# Fitting a nanobody to TraK

The nanobody covers a mostly helical patch of protein TraK from Halomonadaceae, where charged side chains lie beside aromatic and aliphatic ones.

Target sequence: MNYSELIEGLKREDEEKAKTYGRYAFLKFRDEIKEALDNGYSAIAIWEHLSESGDMPVKYNQFTVYIRKFITKKL

Starting nanobody: QVQLQESGGGTVQPGGSLKLSCSAAPESSVRIYSMGWFRQAPGQEREFVAGISRVLRIAYYADSVKGRFTISRDNAMNAVYLQMNSVKAEDTAVYYCAANTEPRSVRRESSYAYWGQGTQVTVSS

Computed backbone of the complex, before any changes:
């Protein structure tokens, strides 16, 4: 195994941990996010508030992916 | 744990105003996410009145009180207030303060684990 492959594997593992943490943070707030969306608040405004508070460590594009996955899809 | 204490209840004439206060005393390391007001008239189910999210800073209102009631929050004091204006006879109820320690729906009664004892508001001529 060469060192480039090892370094790439460690980077991929770190990315997967960050995705897991980001998904957990989203699901923690899922009900409150859905309620805000249902009451006419924009996804960007919700994301900005949660990011300012340190409660949503994900980029906006990923946040919108989570909305589609966990809120607008049938459960 | 969170202890809640309501105050400010009383009798008010139709069209008048009244302000309710609720103080929360959480144990150390406990974070309050939402606080809200519910009310229950005799023979009725307890219903949502107004609530406010700590993190999103969003205030929600039941349709029956929009434009007449205003909820506000003092995070430093862990307090929530309900300004009741243009009150009507149907606003007569026991008003309960509620809080949760998880970021759940603000409107839903089941989101709230902690409740005050209630304060009576009576709207009469």
């Amino acid at each position: 195994m060469n060192y480039s492959e090892l370094i790439e594997g460690l980077k991929r593992e770190d990315e997967e941990k960050a995705k897991t943490y980001g998904r957990y943070a989203f699901l923690k707030f899922r009900d409150e996010i859905k309620e805000a969306l249902d009451n006419g608040y924009s996804a960007i405004a919700i994301w900005e508030h949660l990011s300012e508070s340190g409660d949503m460590p994900v980029k906006y594009n990923q946040f919108t992916v989570y909305i589609r996955k966990f809120i607008t899809k049938k459960l | 744990q969170v202890q809640l204490q309501e105050s400010g209840g009383g009798t008010v004439q139709p069209g008048g105003s009244l302000k309710l206060s609720c103080s929360a005393a959480p144990e150390s390391s406990v974070r309050i996410y939402s606080m809200g007001w519910f009310r229950q008239a005799p023979g009725q189910e307890r219903e949502f009145v107004a609530g406010i999210s700590r993190v999103l800073r969003i205030a929600y209102y039941a349709d029956s009180v929009k434009g007449r009631f205003t909820i506000s929050r003092d995070n430093a004091m862990n307090a929530v207030y309900l300004q009741m204006n243009s009150v009507k006879a149907e606003d007569t109820a026991v008003y309960y303060c509620a809080a949760n320690t998880e970021p759940r729906s603000v409107r839903r009664e089941s989101s709230y684990a902690y409740w005050g004892q209630g304060t009576q508001v009576t709207v009469s001529s």

Each effect reported here rests on how a structure prediction model scores the interface, so structures and outcomes alike are computed rather than measured.

Every trial mutates the reference, meaning the best design so far. Numbering is sequential along each chain, not an antibody scheme, and residues belong to the nanobody unless identified as the target's.

## Trial 1

What does histidine in place of Val55 do in CDR2?

Predicted binding is about the same, so the reference stays. Valine rests against target Phe29 and Leu50, whereas histidine keeps only the phenylalanine contact. Leu56 gains contact with target Ile46, which may compensate.

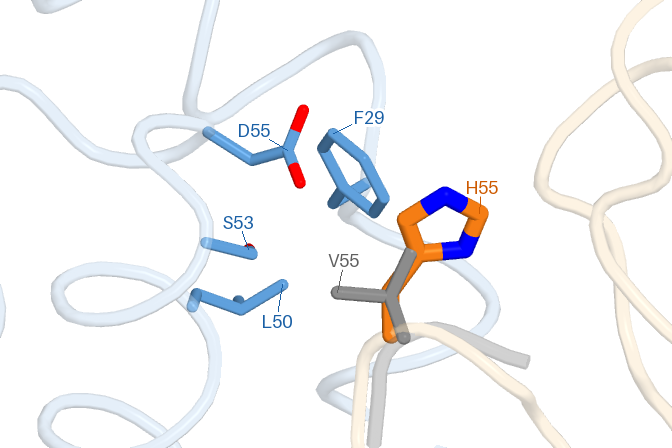
Histidine (orange) in place of Val55 (gray), with target Phe29 and Leu50 (blue). Here and below, any dashes link polar atoms that lie close in one sampled model; the text follows the consensus of the predictions, so the two can differ.

## Trial 2

How does tryptophan in place of Tyr33, in CDR1, fare?

Predicted binding is much weaker. Tyrosine hydrogen-bonds to target Lys28 and lies against target Phe29, but the variant cannot be placed reliably. Tryptophan is larger and lacks the hydroxyl, and either difference could matter.

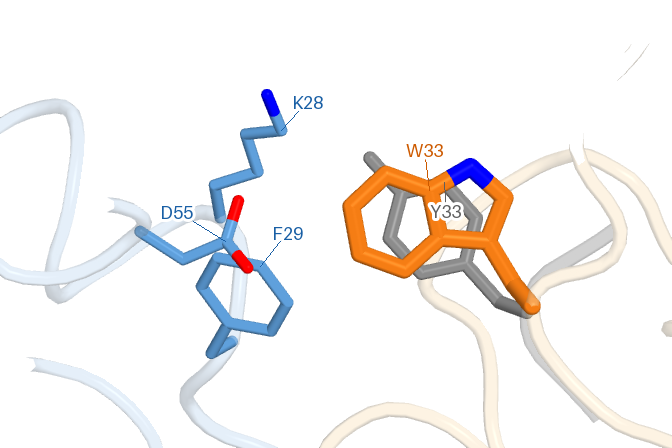
Tryptophan in place of Tyr33, with target Lys28 and Phe29.

## Trial 3

What follows from histidine in place of Ser53 and asparagine in place of Val55?

This CDR2 pair is computed to be very unfavorable. Serine's hydrogen bond to target Glu32 and valine's nonpolar packing give way to an uncertain docking. Crowding at 53 or added polarity at 55 could be responsible, although position 55 tolerates histidine.

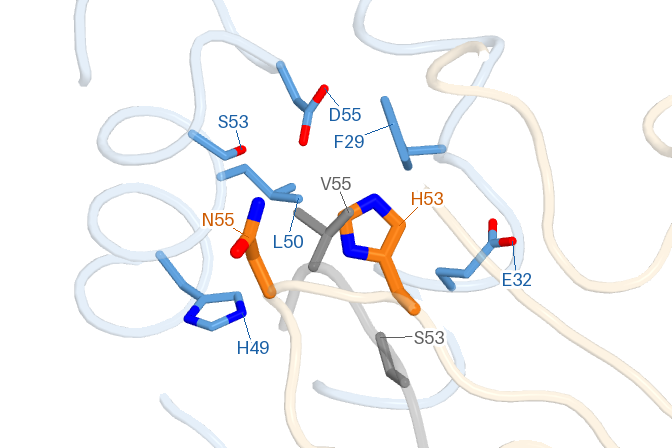
Histidine in place of Ser53 and asparagine in place of Val55, with target Phe29, Glu32 and Leu50.

## Trial 4

What about alanine in place of Ser34 in CDR1, with proline in place of Arg104 in CDR3?

Predicted binding is far weaker, with no dependable pose. Ser34 only grazes target Glu32, and Arg104 target Asp31 and Glu32, so contacts explain little. Proline might distort the loop.

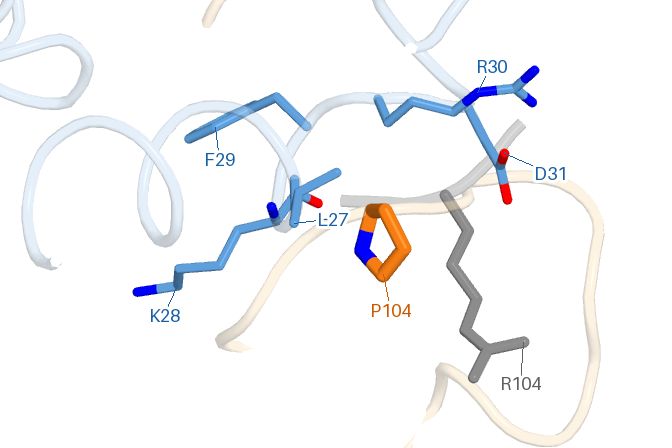
Proline in place of Arg104, with target Lys28 and Asp31.

## Trial 5

How does CDR2 respond to aspartate in place of Leu56?

The mutation is computed to be highly unfavorable. Leucine nestles against target Glu32 and Leu50, while the variant's placement is unresolved. Aspartate probably sacrifices hydrophobic packing and brings negative charge close to the glutamate.

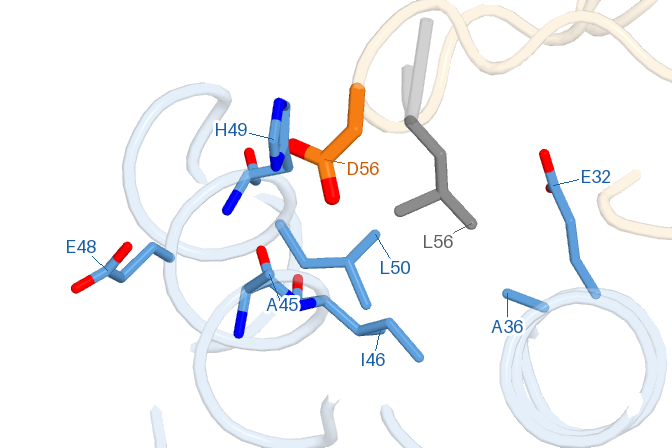
Aspartate in place of Leu56, overlaid on the reference pose, with target Glu32 and Leu50.

## Trial 6

What happens in CDR3 with glutamate in place of Arg104 and phenylalanine in place of Val106?

Much weaker binding is predicted, and the arrangement becomes uncertain. Arg104 skirts target Asp31 and Glu32, and the Val106 backbone hydrogen-bonds to target Glu35. Charge repulsion or a ring displacing that backbone could each contribute.

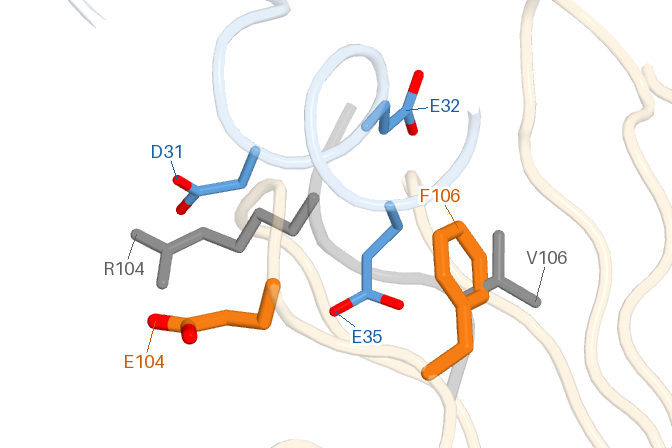
Glutamate in place of Arg104 and phenylalanine in place of Val106, with target Asp31, Glu32 and Glu35.

## Trial 7

What comes of tyrosine in place of Arg31 in CDR1 and tryptophan in place of Pro103 in CDR3?

Together they are computed to be very unfavorable, leaving no reliable pose. Tyrosine cannot reproduce arginine's salt bridge to target Asp55, and tryptophan may not fit where proline meets target Lys28 and Phe29.

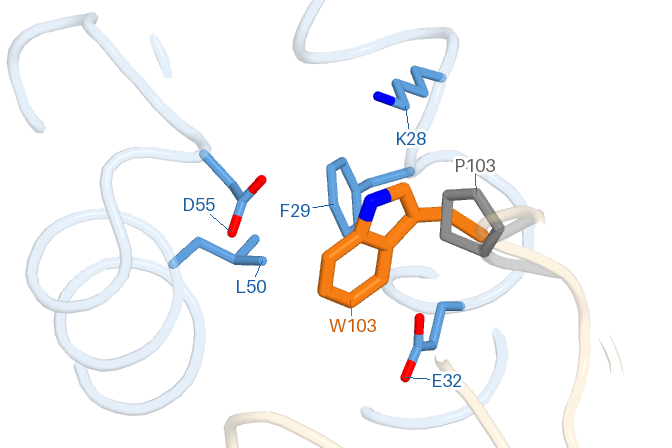
Tryptophan in place of Pro103, overlaid on the reference pose, with target Lys28 and Phe29.

## Trial 8

What if tyrosine in place of Arg31 accompanies tryptophan in place of Arg107?

Predicted binding is again far weaker. Arg107 lies along target Glu35, bonds to it through the backbone and hydrogen-bonds to target Asn39. With the variant's pose unsettled, disruption here cannot be separated from removal of the Arg31 salt bridge.

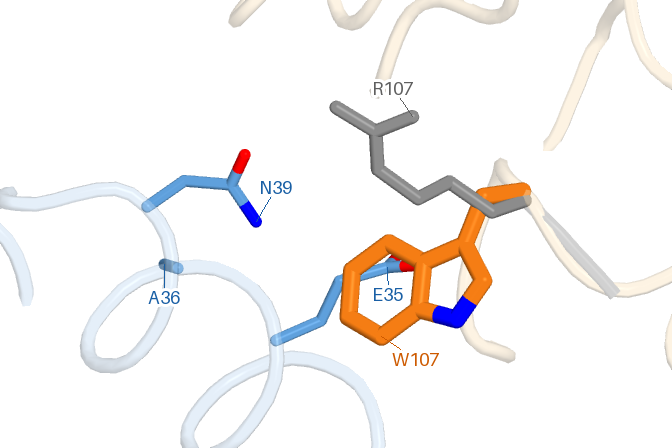
Tryptophan in place of Arg107, overlaid on the reference pose, with target Glu35 and Asn39.

## Trial 9

How do methionine in place of Arg104 and valine in place of Arg107 perform?

Predicted binding is weaker, and the new contacts cannot be assigned. Both mutations remove positive charge near target Asp31, Glu32 or Glu35, and valine's side chain cannot hydrogen-bond to target Asn39. Losing polar groups here may be the cost.

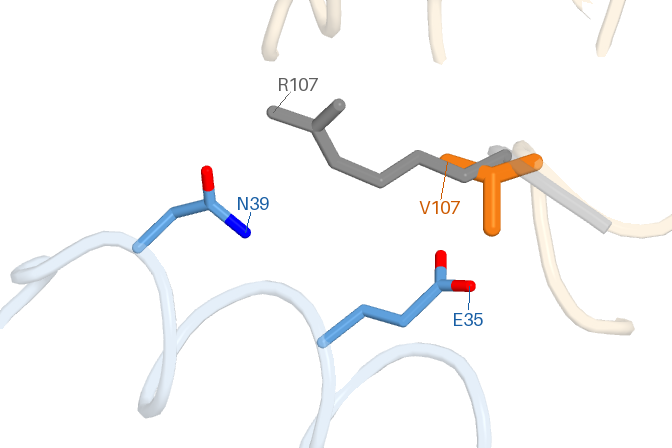
Valine in place of Arg107, with target Glu35 and Asn39.

## Trial 10

What is the effect of glutamine in place of Tyr33 with asparagine in place of Val106?

The combination is computed to be strongly unfavorable, with no trustworthy docking. Glutamine has no ring to lay against target Phe29, and asparagine might alter the backbone that bonds to target Glu35.

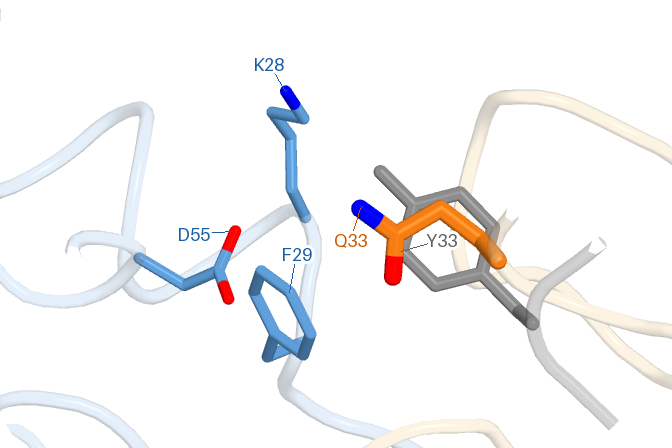
Glutamine in place of Tyr33, with target Lys28 and Phe29.

## Trial 11

What does histidine in place of both Ser53 and Ser105 do?

It makes predicted binding much weaker. The serines hydrogen-bond to target Glu32 and Glu35, respectively. The variant has no clear pose, perhaps because rings crowd sites that suit small hydroxyl groups.

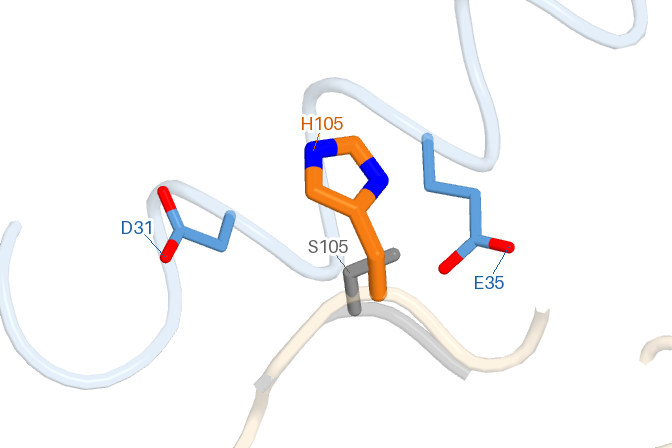
Histidine in place of Ser105, with target Asp31 and Glu35.

## Trial 12

How does CDR2 fare with lysine in place of Arg57 and proline in place of Ala59?

Predicted binding is stronger, and both mutations enter the reference. Arg57 has no consistent partner, while lysine brushes target His49 and Glu52. Proline, like alanine, only skims target Tyr41. These faint contacts explain little, though proline might stiffen the loop.

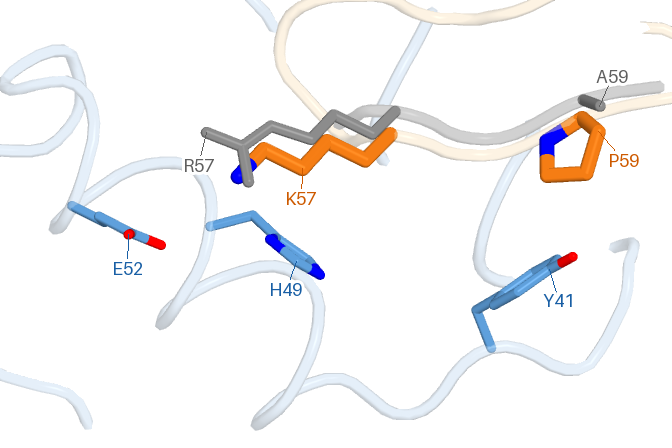
Lysine in place of Arg57 and proline in place of Ala59, with target Tyr41, His49 and Glu52.

## Trial 13

What about leucine in place of Arg54, also in CDR2?

The mutation is computed to be favorable and is carried forward. Neither side chain steadily contacts TraK, suggesting an indirect effect on how the loop sits. Leu56 gains packing against target Ile46 and Tyr60 against target Ala36, while Ser34 loses a hydrogen bond that it makes to target Glu32 in the preceding reference.

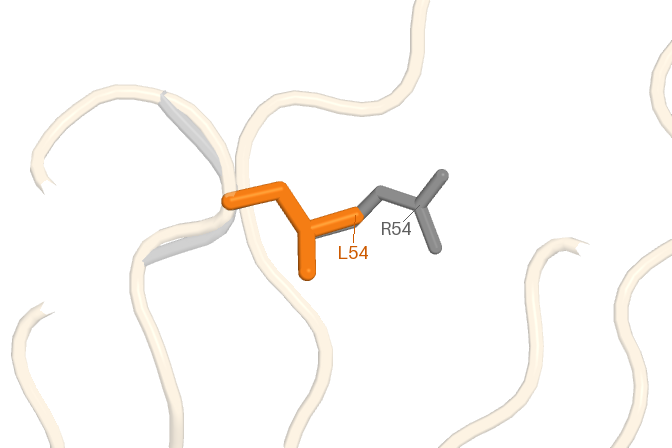
Leucine in place of Arg54, with no target residue near enough to draw.

## Trial 14

What results from tyrosine in place of Leu56 and arginine in place of Val106?

Far weaker binding is predicted, without a settled pose. Leucine now fits among target Glu32, Ile46 and Leu50, where tyrosine may be too large. Arginine could also disturb the backbone bond to target Glu35, despite its complementary charge.

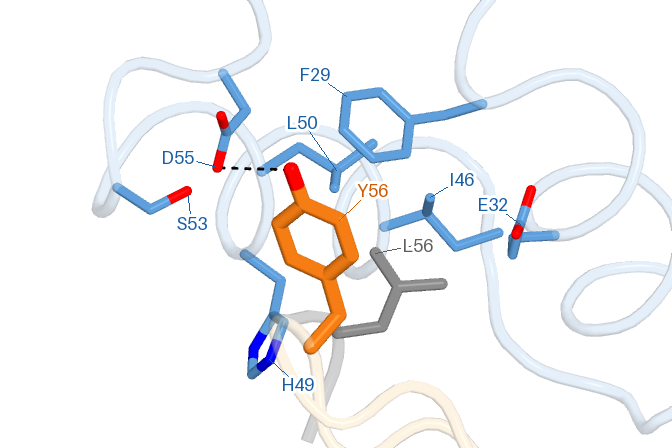
Tyrosine in place of Leu56, with target Glu32, Ile46 and Leu50.

## Trial 15

How does CDR3 respond to threonine in place of Ser105 and serine in place of Arg107?

Predicted binding is stronger, making this the new reference. Threonine packs against target Glu35 where Ser105 makes a hydrogen bond. Ser107 keeps the backbone bond to that glutamate and adds a side-chain bond, giving up arginine's packing there and its link to target Asn39. A short hydroxyl side chain may suit the carboxylate, but neither mutation is tested alone.

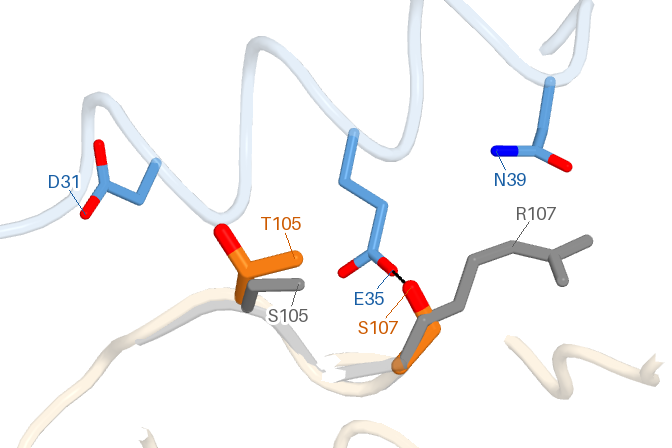
Threonine in place of Ser105 and serine in place of Arg107, with target Glu35 and Asn39.

## Trial 16

What happens with aspartate in place of Tyr60 in CDR2 and valine in place of Pro103?

The pair is computed to be very unfavorable, and its placement is doubtful. Tyr60 spans target Glu35, Ala36 and Asn39 and hydrogen-bonds to the alanine's backbone, while Pro103 meets target Lys28, Phe29 and Glu32. Aspartate likely trades packing for repulsion, and valine may loosen CDR3.

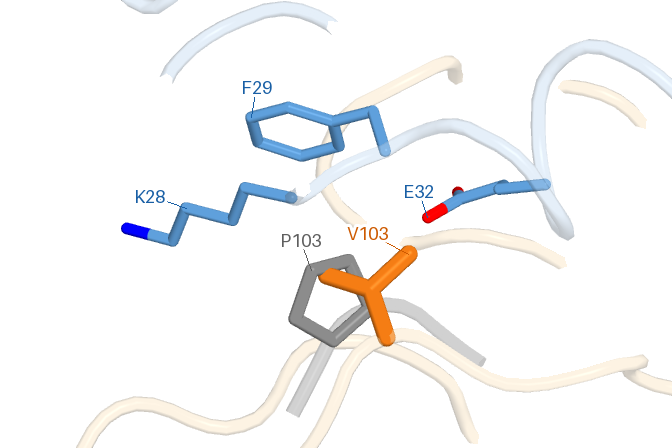
Valine in place of Pro103, with target Lys28, Phe29 and Glu32.

## Trial 17

What do arginine in place of Tyr33 and asparagine in place of Leu56 bring?

Predicted binding is much weaker, and no reliable complex emerges. Arginine could repel target Lys28, tyrosine's hydrogen-bond partner. Polar asparagine probably matches target Ile46 and Leu50 less well than leucine does.

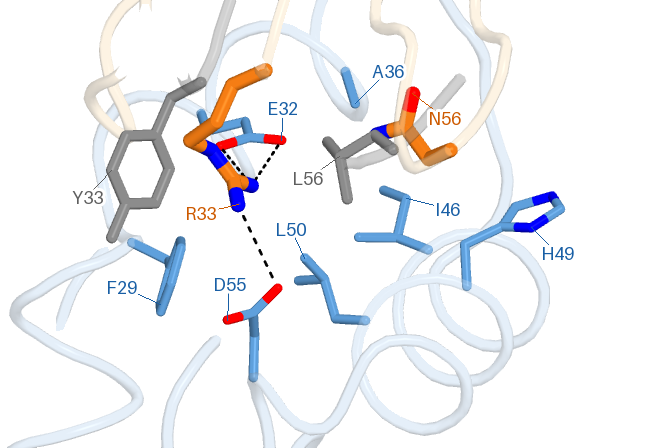
Arginine in place of Tyr33 and asparagine in place of Leu56, with target Phe29, Ile46 and Leu50.

## Trial 18

How does tyrosine in place of Val106 fare?

It is computed to be highly unfavorable. Tyrosine lies against target Glu35 and hydrogen-bonds to target Asn39, and the Pro59 backbone gains a bond to target Tyr41. However, the backbone bond from position 106 to target Glu35 disappears. Leu56 also loses target Ile46, and Tyr60 loses its packing against target Glu35 and its bond to target Ala36. The ring seems to make its contacts by shifting the wider interface.

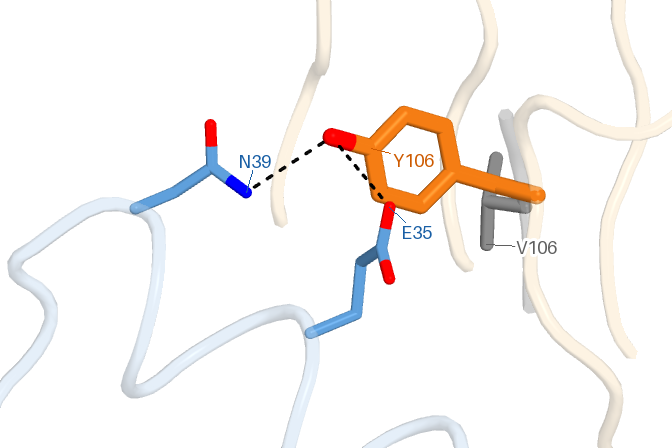
Tyrosine in place of Val106, with target Glu35 and Asn39.

## What TraK wants from a binder

The best design comes from trial 15 and carries Leu54, Lys57, Pro59, Thr105 and Ser107. Its predicted binding is much stronger than that of the starting nanobody, and its interface is modelled with confidence.

Final sequence: QVQLQESGGGTVQPGGSLKLSCSAAPESSVRIYSMGWFRQAPGQEREFVAGISLVLKIPYYADSVKGRFTISRDNAMNAVYLQMNSVKAEDTAVYYCAANTEPRTVSRESSYAYWGQGTQVTVSS

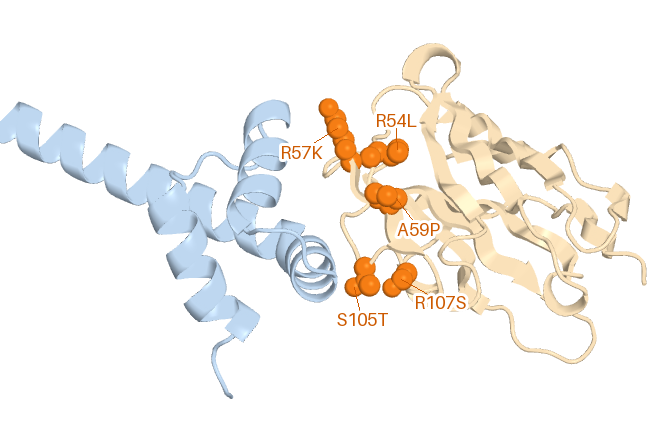
The final complex, with TraK pale blue, the nanobody pale orange and the mutated side chains as orange spheres.

The predictions favor compact nonpolar side chains against target Phe29, Ile46 and Leu50, supplied by Val55, Leu56 and Pro103, with some latitude at 55. They favor keeping tyrosine at 33, against target Lys28 and Phe29, and at 60, across target Glu35, Ala36 and Asn39. Lys57 and Ile58 add packing against target His49 and Tyr41, respectively.

In the favored design, Arg31 pairs with target Asp55 and the small Ser53 bonds to target Glu32. Target Glu35 is held by Thr105, the Ser107 hydroxyl and the backbone at 106 and 107. Leucine is preferred to arginine at 54, even without a direct contact.

The single mutations argue most clearly against tryptophan at 33, aspartate at 56 and tyrosine at 106. The paired mutations suggest, with less certainty about each position, avoiding bulky replacements for small interface residues and negative charges beside TraK's acidic side chains.